An alanine near the end of a helix offers its backbone for hydrogen bonding amid a largely hydrophobic patch edged by acidic residues. This patch is the binding site on the target, an ArnR1-like winged helix-turn-helix domain-containing protein from Myxococcota.

Target sequence: MNGFADTQALPLLRLIVELRDADIPSNAVYLAAVSEYDHDAIDACLALLEAEQLICWSARGEQWTPTLRGLAIALNLPSFELGKPSFASSSSVKVA

The binder is a 112-residue nanobody that starts as: EVQLVESGGGLVQAGGSLRLSCVASGITVSEEILAWYRQPPGNERDWVATIVKNFIRYADSVKGRFTVSRDNAKNTLYLQMNSLEPEDTATYYCWDFDNDIWGQGTLVTVSS

All structures and effects on binding described here are computed predictions, not measurements. Residues are numbered sequentially along each chain, without an antibody numbering scheme.

In the starting complex, the binder's Trp47 and Thr50 hydrogen-bond to the backbone of that alanine, target Ala33. In CDR2, Phe55 lies against target Glu18, Leu19, Ala22, Ile24 and Val34, while Arg57 forms a salt bridge with Glu18. CDR1 and CDR3 meet the target around its Tyr30. Each mutant is made by editing the template, meaning the best binder so far.

The Ile33Phe/Thr50Leu mutant's affinity is estimated to be far lower than the template's. Binder Ile33, in CDR1, rests on target Tyr30, and Thr50, in CDR2, sits against target Ala33 and Val34. With both enlarged, the binder has no reliable placement. Crowding or a lost hydrogen bond could be responsible.

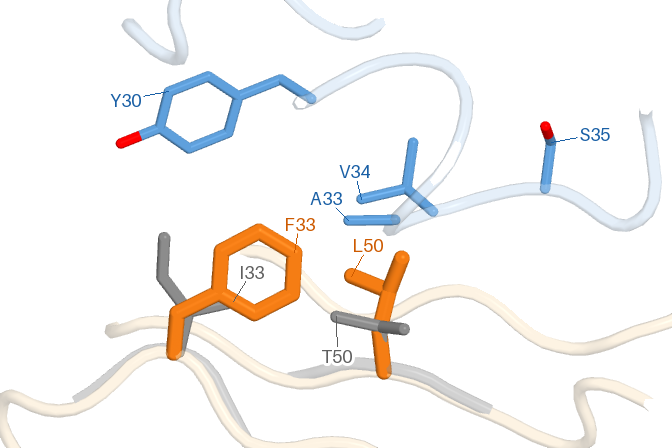
Ile33Phe and Thr50Leu overlaid on the template's pose near target Tyr30, Ala33 and Val34, with old side chains gray, new ones orange and target residues blue. Each close-up shows one of several predicted models, with close polar atoms joined by dashes; some don't hold up in repeat predictions, and the text doesn't count them.

When Lys53Tyr and Arg57Trp are introduced into CDR2, predicted binding is greatly weakened. Lys53 only grazes target Asp23, but Arg57 touches target Leu15, pairs with Glu18 and hydrogen-bonds to the Val34 backbone. Tryptophan cannot supply the charge, which may be why no clear pose emerges, although the edits are not separated.

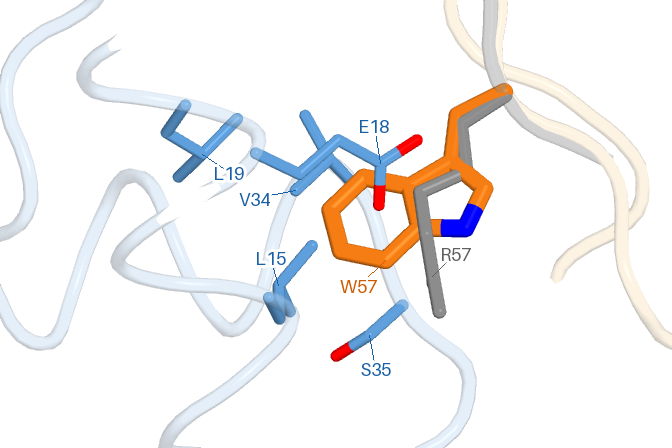
Arg57Trp overlaid on the template's pose near target Leu15, Glu18 and Val34.

Phe55Tyr with Arg57Tyr is predicted to make the binder far inferior to the template. The first edit adds a hydroxyl to the ring on the hydrophobic patch, and the second removes the positive charge facing target Glu18. The new contacts are uncertain, but losing arginine is the more drastic chemical change.

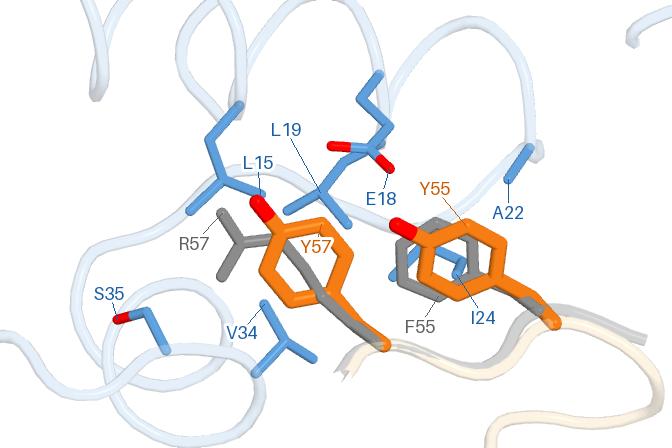
Phe55Tyr and Arg57Tyr overlaid on the template's pose near target Leu15, Glu18 and Val34.

Val52Tyr and Phe55Met together are expected to lower affinity sharply. In CDR2, the small Val52 touches target Ile24, as does the Phe55 ring. The mutant cannot be placed with confidence. Tyrosine may be too bulky, and flexible methionine may cover the patch less well than a flat ring.

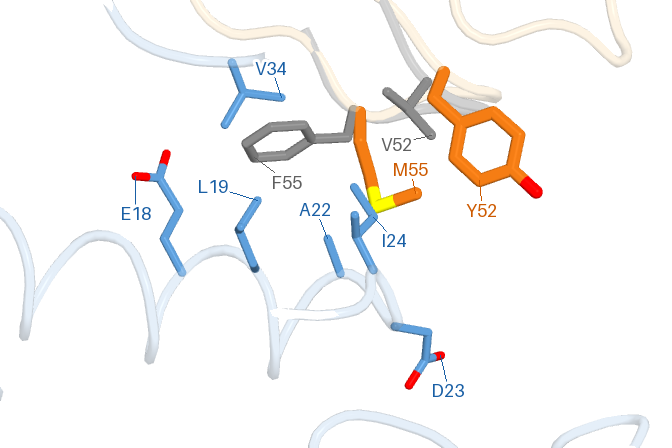
Val52Tyr and Phe55Met overlaid on the template's pose near target Leu19, Ile24 and Val34.

The Arg57Ser/Phe97Arg mutant's estimated affinity falls far below the template's. Phe97, in CDR3, lies on target Val29, Tyr30 and Ala33, a mostly nonpolar surface that probably suits a charge poorly. Serine at 57 also gives up the salt bridge, so either edit could explain the lack of a dependable pose.

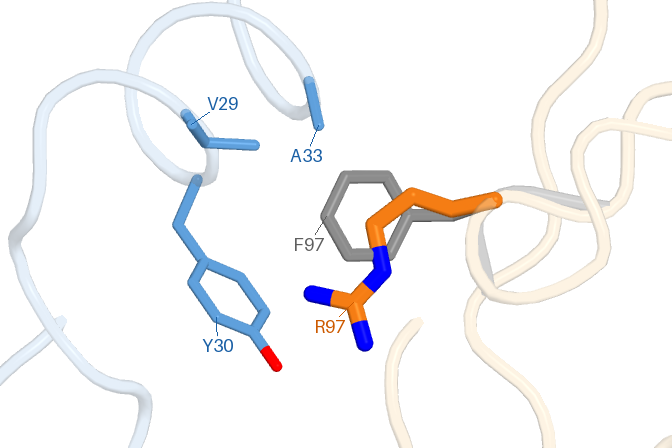
Phe97Arg overlaid on the template's pose near target Val29, Tyr30 and Ala33.

When Phe55Asp is introduced alone, modelled binding is greatly weakened. A ring covering target Leu19, Ala22, Ile24 and Val34 becomes a short carboxylate, and no convincing complex forms. Aspartate probably leaves the patch uncovered while bringing a like charge toward target Glu18.

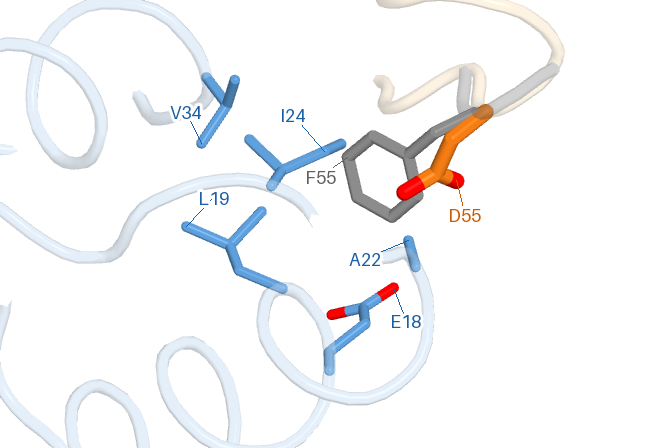
Phe55Asp overlaid on the template's pose near target Glu18, Leu19 and Ile24.

Thr50Leu by itself makes the binder far inferior in predicted binding. Threonine hydrogen-bonds to the backbone of target Ala33 and touches Val34, whereas the leucine mutant has no settled pose. Leucine is larger and lacks a hydroxyl, so the position seems to need a small polar group. This edit alone could account for the first mutant's result.

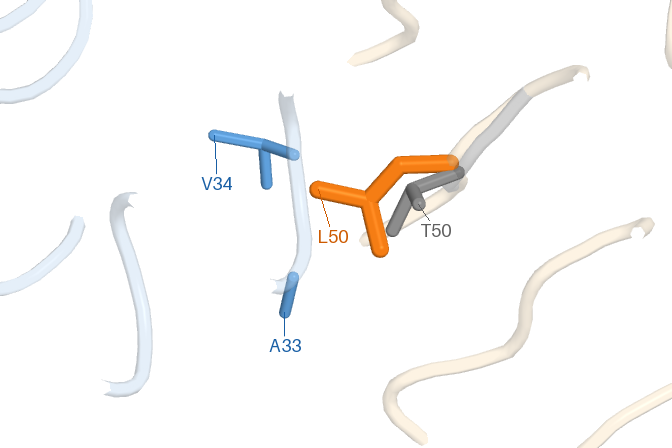
Thr50Leu overlaid on the template's pose near target Ala33 and Val34.

Phe55Ile with Phe97Thr is expected to reduce affinity severely. The binder loses the ring near target Leu19 and the ring near target Tyr30, and its placement becomes doubtful. The shorter, branched replacements may cover too little surface, though neither can be blamed individually.

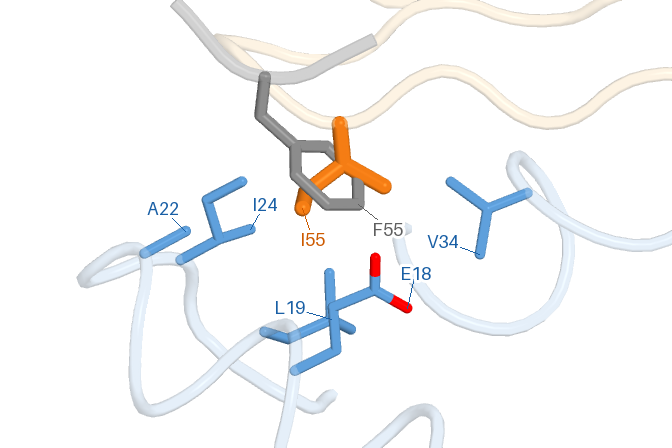
Phe55Ile with target Glu18, Leu19, Ala22, Ile24 and Val34.

The Lys53Arg/Asp98Asn mutant's affinity is estimated to be lower than the template's. Lys53 hardly reaches target Asp23, and Asp98, in CDR3, has no consistent partner. Both edits are conservative, yet the pose becomes uncertain. The contacts do not explain this loss.

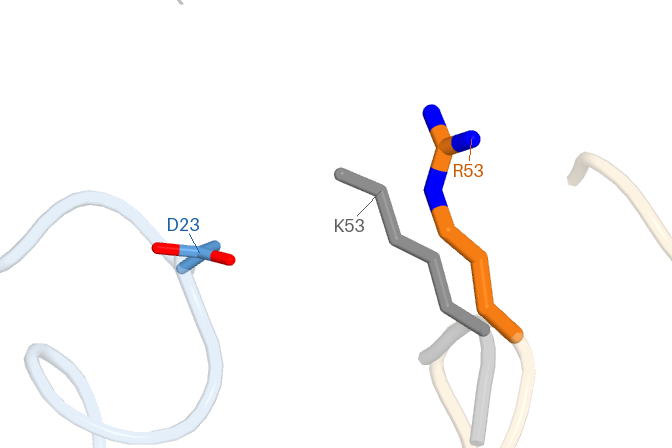
Lys53Arg overlaid on the template's pose near target Asp23.

When Phe55Tyr is introduced alone, predicted binding is essentially unchanged. Tyrosine keeps most of the ring's packing and gains a hydrogen bond to target Glu18, but loses touch with Val34, perhaps an even trade. The template keeps phenylalanine. The result also points to Arg57Tyr as the damaging half of the earlier pair.

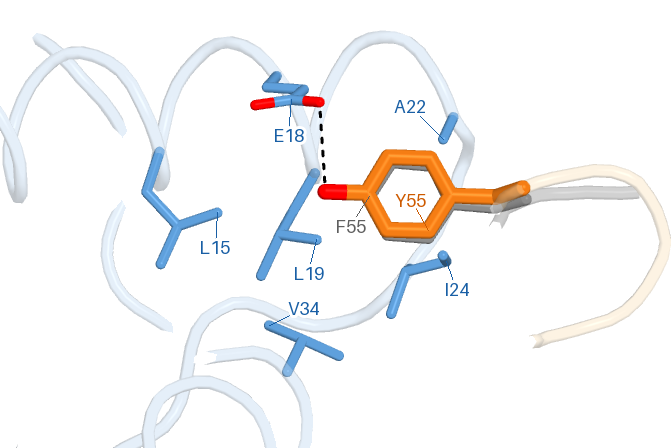
Phe55Tyr with target Glu18, Leu19, Ile24 and Val34.

Arg57Thr with Phe97Asn is predicted to leave the binder far inferior to the template. Threonine cannot form a salt bridge with target Glu18, and asparagine offers little nonpolar surface to target Val29, Tyr30 and Ala33. No trustworthy pose remains, and either loss may contribute.

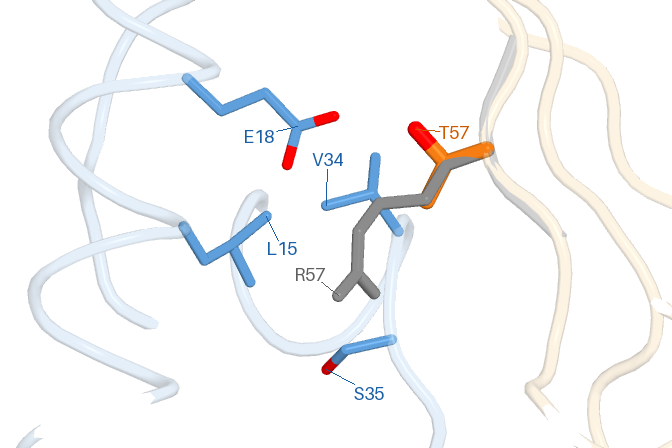
Arg57Thr overlaid on the template's pose near target Leu15, Glu18 and Val34.

Ile33Leu and Val52Met together are expected to leave affinity about intact. Binder Leu33 keeps target Tyr30 and adds target Ala33, while Met52 touches target Ile24 as valine does. Elsewhere, binder Trp95 gains contact with target Ala33, and Phe55 loses its packing against target Glu18. These aliphatic swaps appear tolerated, but they are not carried forward.

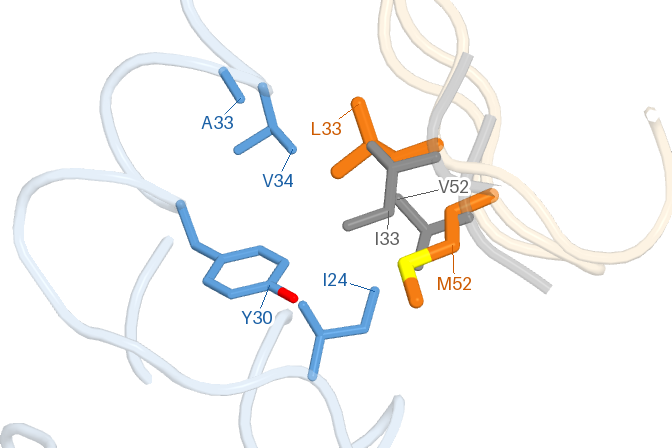
Ile33Leu and Val52Met with target Ile24, Tyr30 and Ala33.

The Phe55Tyr/Asp100Lys mutant's affinity is estimated to be higher than the template's, and it becomes the new template. Tyr55 hydrogen-bonds to target Glu18, this time retaining Val34. Binder Lys53 gains contact with target Ile24, while Phe97 loses target Tyr30. Since Phe55Tyr alone is neutral, the gain appears to need Asp100Lys, although neither residue at this CDR3 position steadily touches the target. Replacing a negative charge with a positive one may help at longer range against an acidic protein.

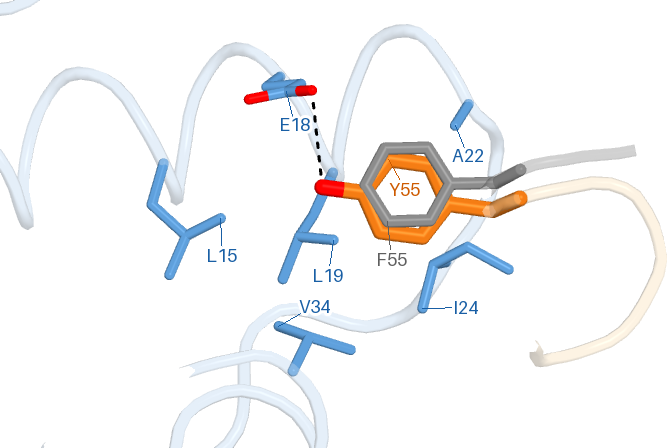
Phe55Tyr with target Glu18, Leu19, Ala22, Ile24 and Val34.

When Ile33Met and Ala59Thr are introduced, predicted binding improves, and both edits join the template. Binder Met33 keeps isoleucine's contact with target Tyr30 and also reaches target Ala33. In CDR2, Ala59 has no lasting contact, whereas Thr59 hydrogen-bonds to target Glu36. Either the added packing or the new polar bond could supply the gain.

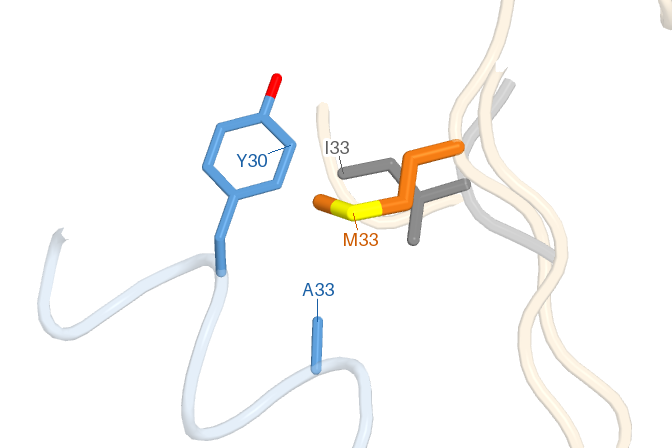
Ile33Met with target Tyr30 and Ala33.

Phe97Val makes the binder superior in predicted binding and is carried forward. In the template, Phe97 now touches only target Ala33, while valine meets both Ala33 and Tyr30. Neighbouring binder Asp98 also begins to pack against and hydrogen-bond to Tyr30, though Lys53 loses target Ile24. A smaller side chain that is still hydrophobic may let CDR3 settle closer.

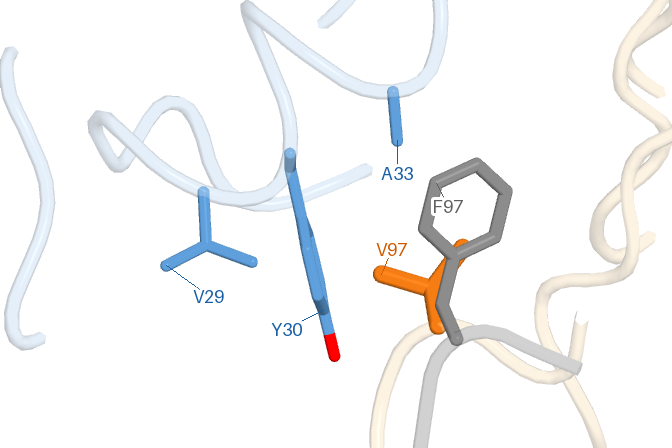
Phe97Val with target Val29, Tyr30 and Ala33.

Tyr55Asp with Asp98Met is expected to lower affinity steeply. The edits remove the ring on the hydrophobic patch and the groups that hydrogen-bond to target Glu18 and Tyr30, leaving the pose unresolved. Aspartate at 55 is already damaging on its own in the starting binder, so the cost of Asp98Met is unknown.

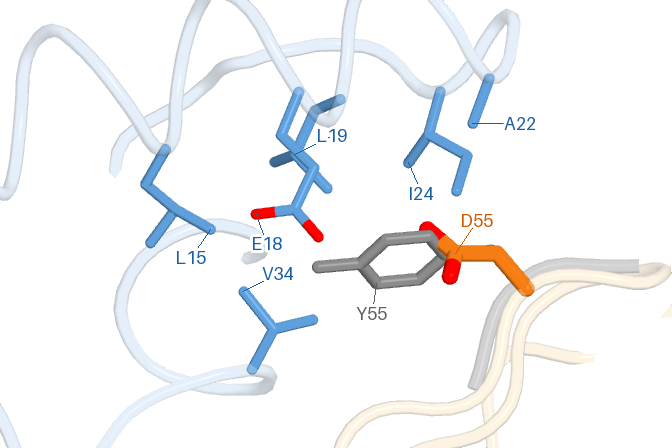
Tyr55Asp overlaid on the template's pose near target Glu18, Leu19 and Ile24.

The Lys53Asn mutant's affinity is estimated to be close to the template's, and the edit is not kept. In this template Lys53 hydrogen-bonds to the backbone of target Asp23, whereas asparagine makes no persistent contact. That bond apparently contributes little.

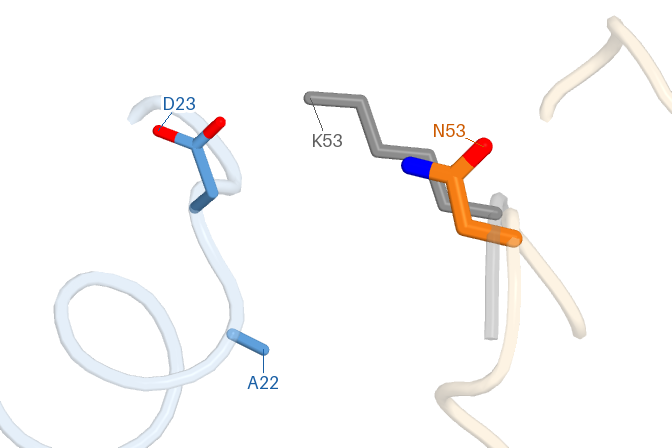
Lys53Asn with target Ala22 and Asp23.

The best design overall carries Ile33Met, Phe55Tyr, Ala59Thr, Phe97Val and Asp100Lys. It is predicted to bind far better than the starting nanobody, and its interface is modelled with confidence.

Final sequence: EVQLVESGGGLVQAGGSLRLSCVASGITVSEEMLAWYRQPPGNERDWVATIVKNYIRYTDSVKGRFTVSRDNAKNTLYLQMNSLEPEDTATYYCWDVDNKIWGQGTLVTVSS

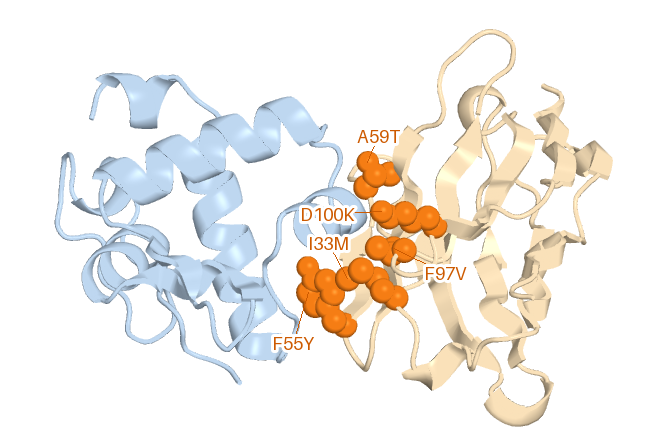
The whole final complex, with the target pale blue, the binder pale orange and the side chains that differ from the start as orange spheres.

Against this target, the predictions favor an interface built on CDR2. Binder position 55 suits an aromatic ring over target Leu19, Ala22, Ile24 and Val34, with tyrosine also bonding to Glu18. Position 50 suits threonine, which holds the backbone of target Ala33 alongside the unedited framework residue Trp47. Arginine is the safest choice at 57: every mutant replacing it fares far worse, although each carries a second edit. In the final model it touches target Leu15 and the Val34 backbone without the original salt bridge, so its value may go beyond charge.

Around this core, the predictions favor aliphatic side chains at binder positions 33 and 52, and a compact hydrophobic one at 97, with Asp98 meeting target Tyr30. Threonine at 59, facing target Glu36, and lysine at 100 each belong to a favorable pair of edits, while position 53 can give up its contact. The clearest things to avoid are aspartate at 55 and leucine at 50. Polar or charged residues at 97 and aromatic rings at 33 or 52 are also suspect, though they appear only alongside other edits.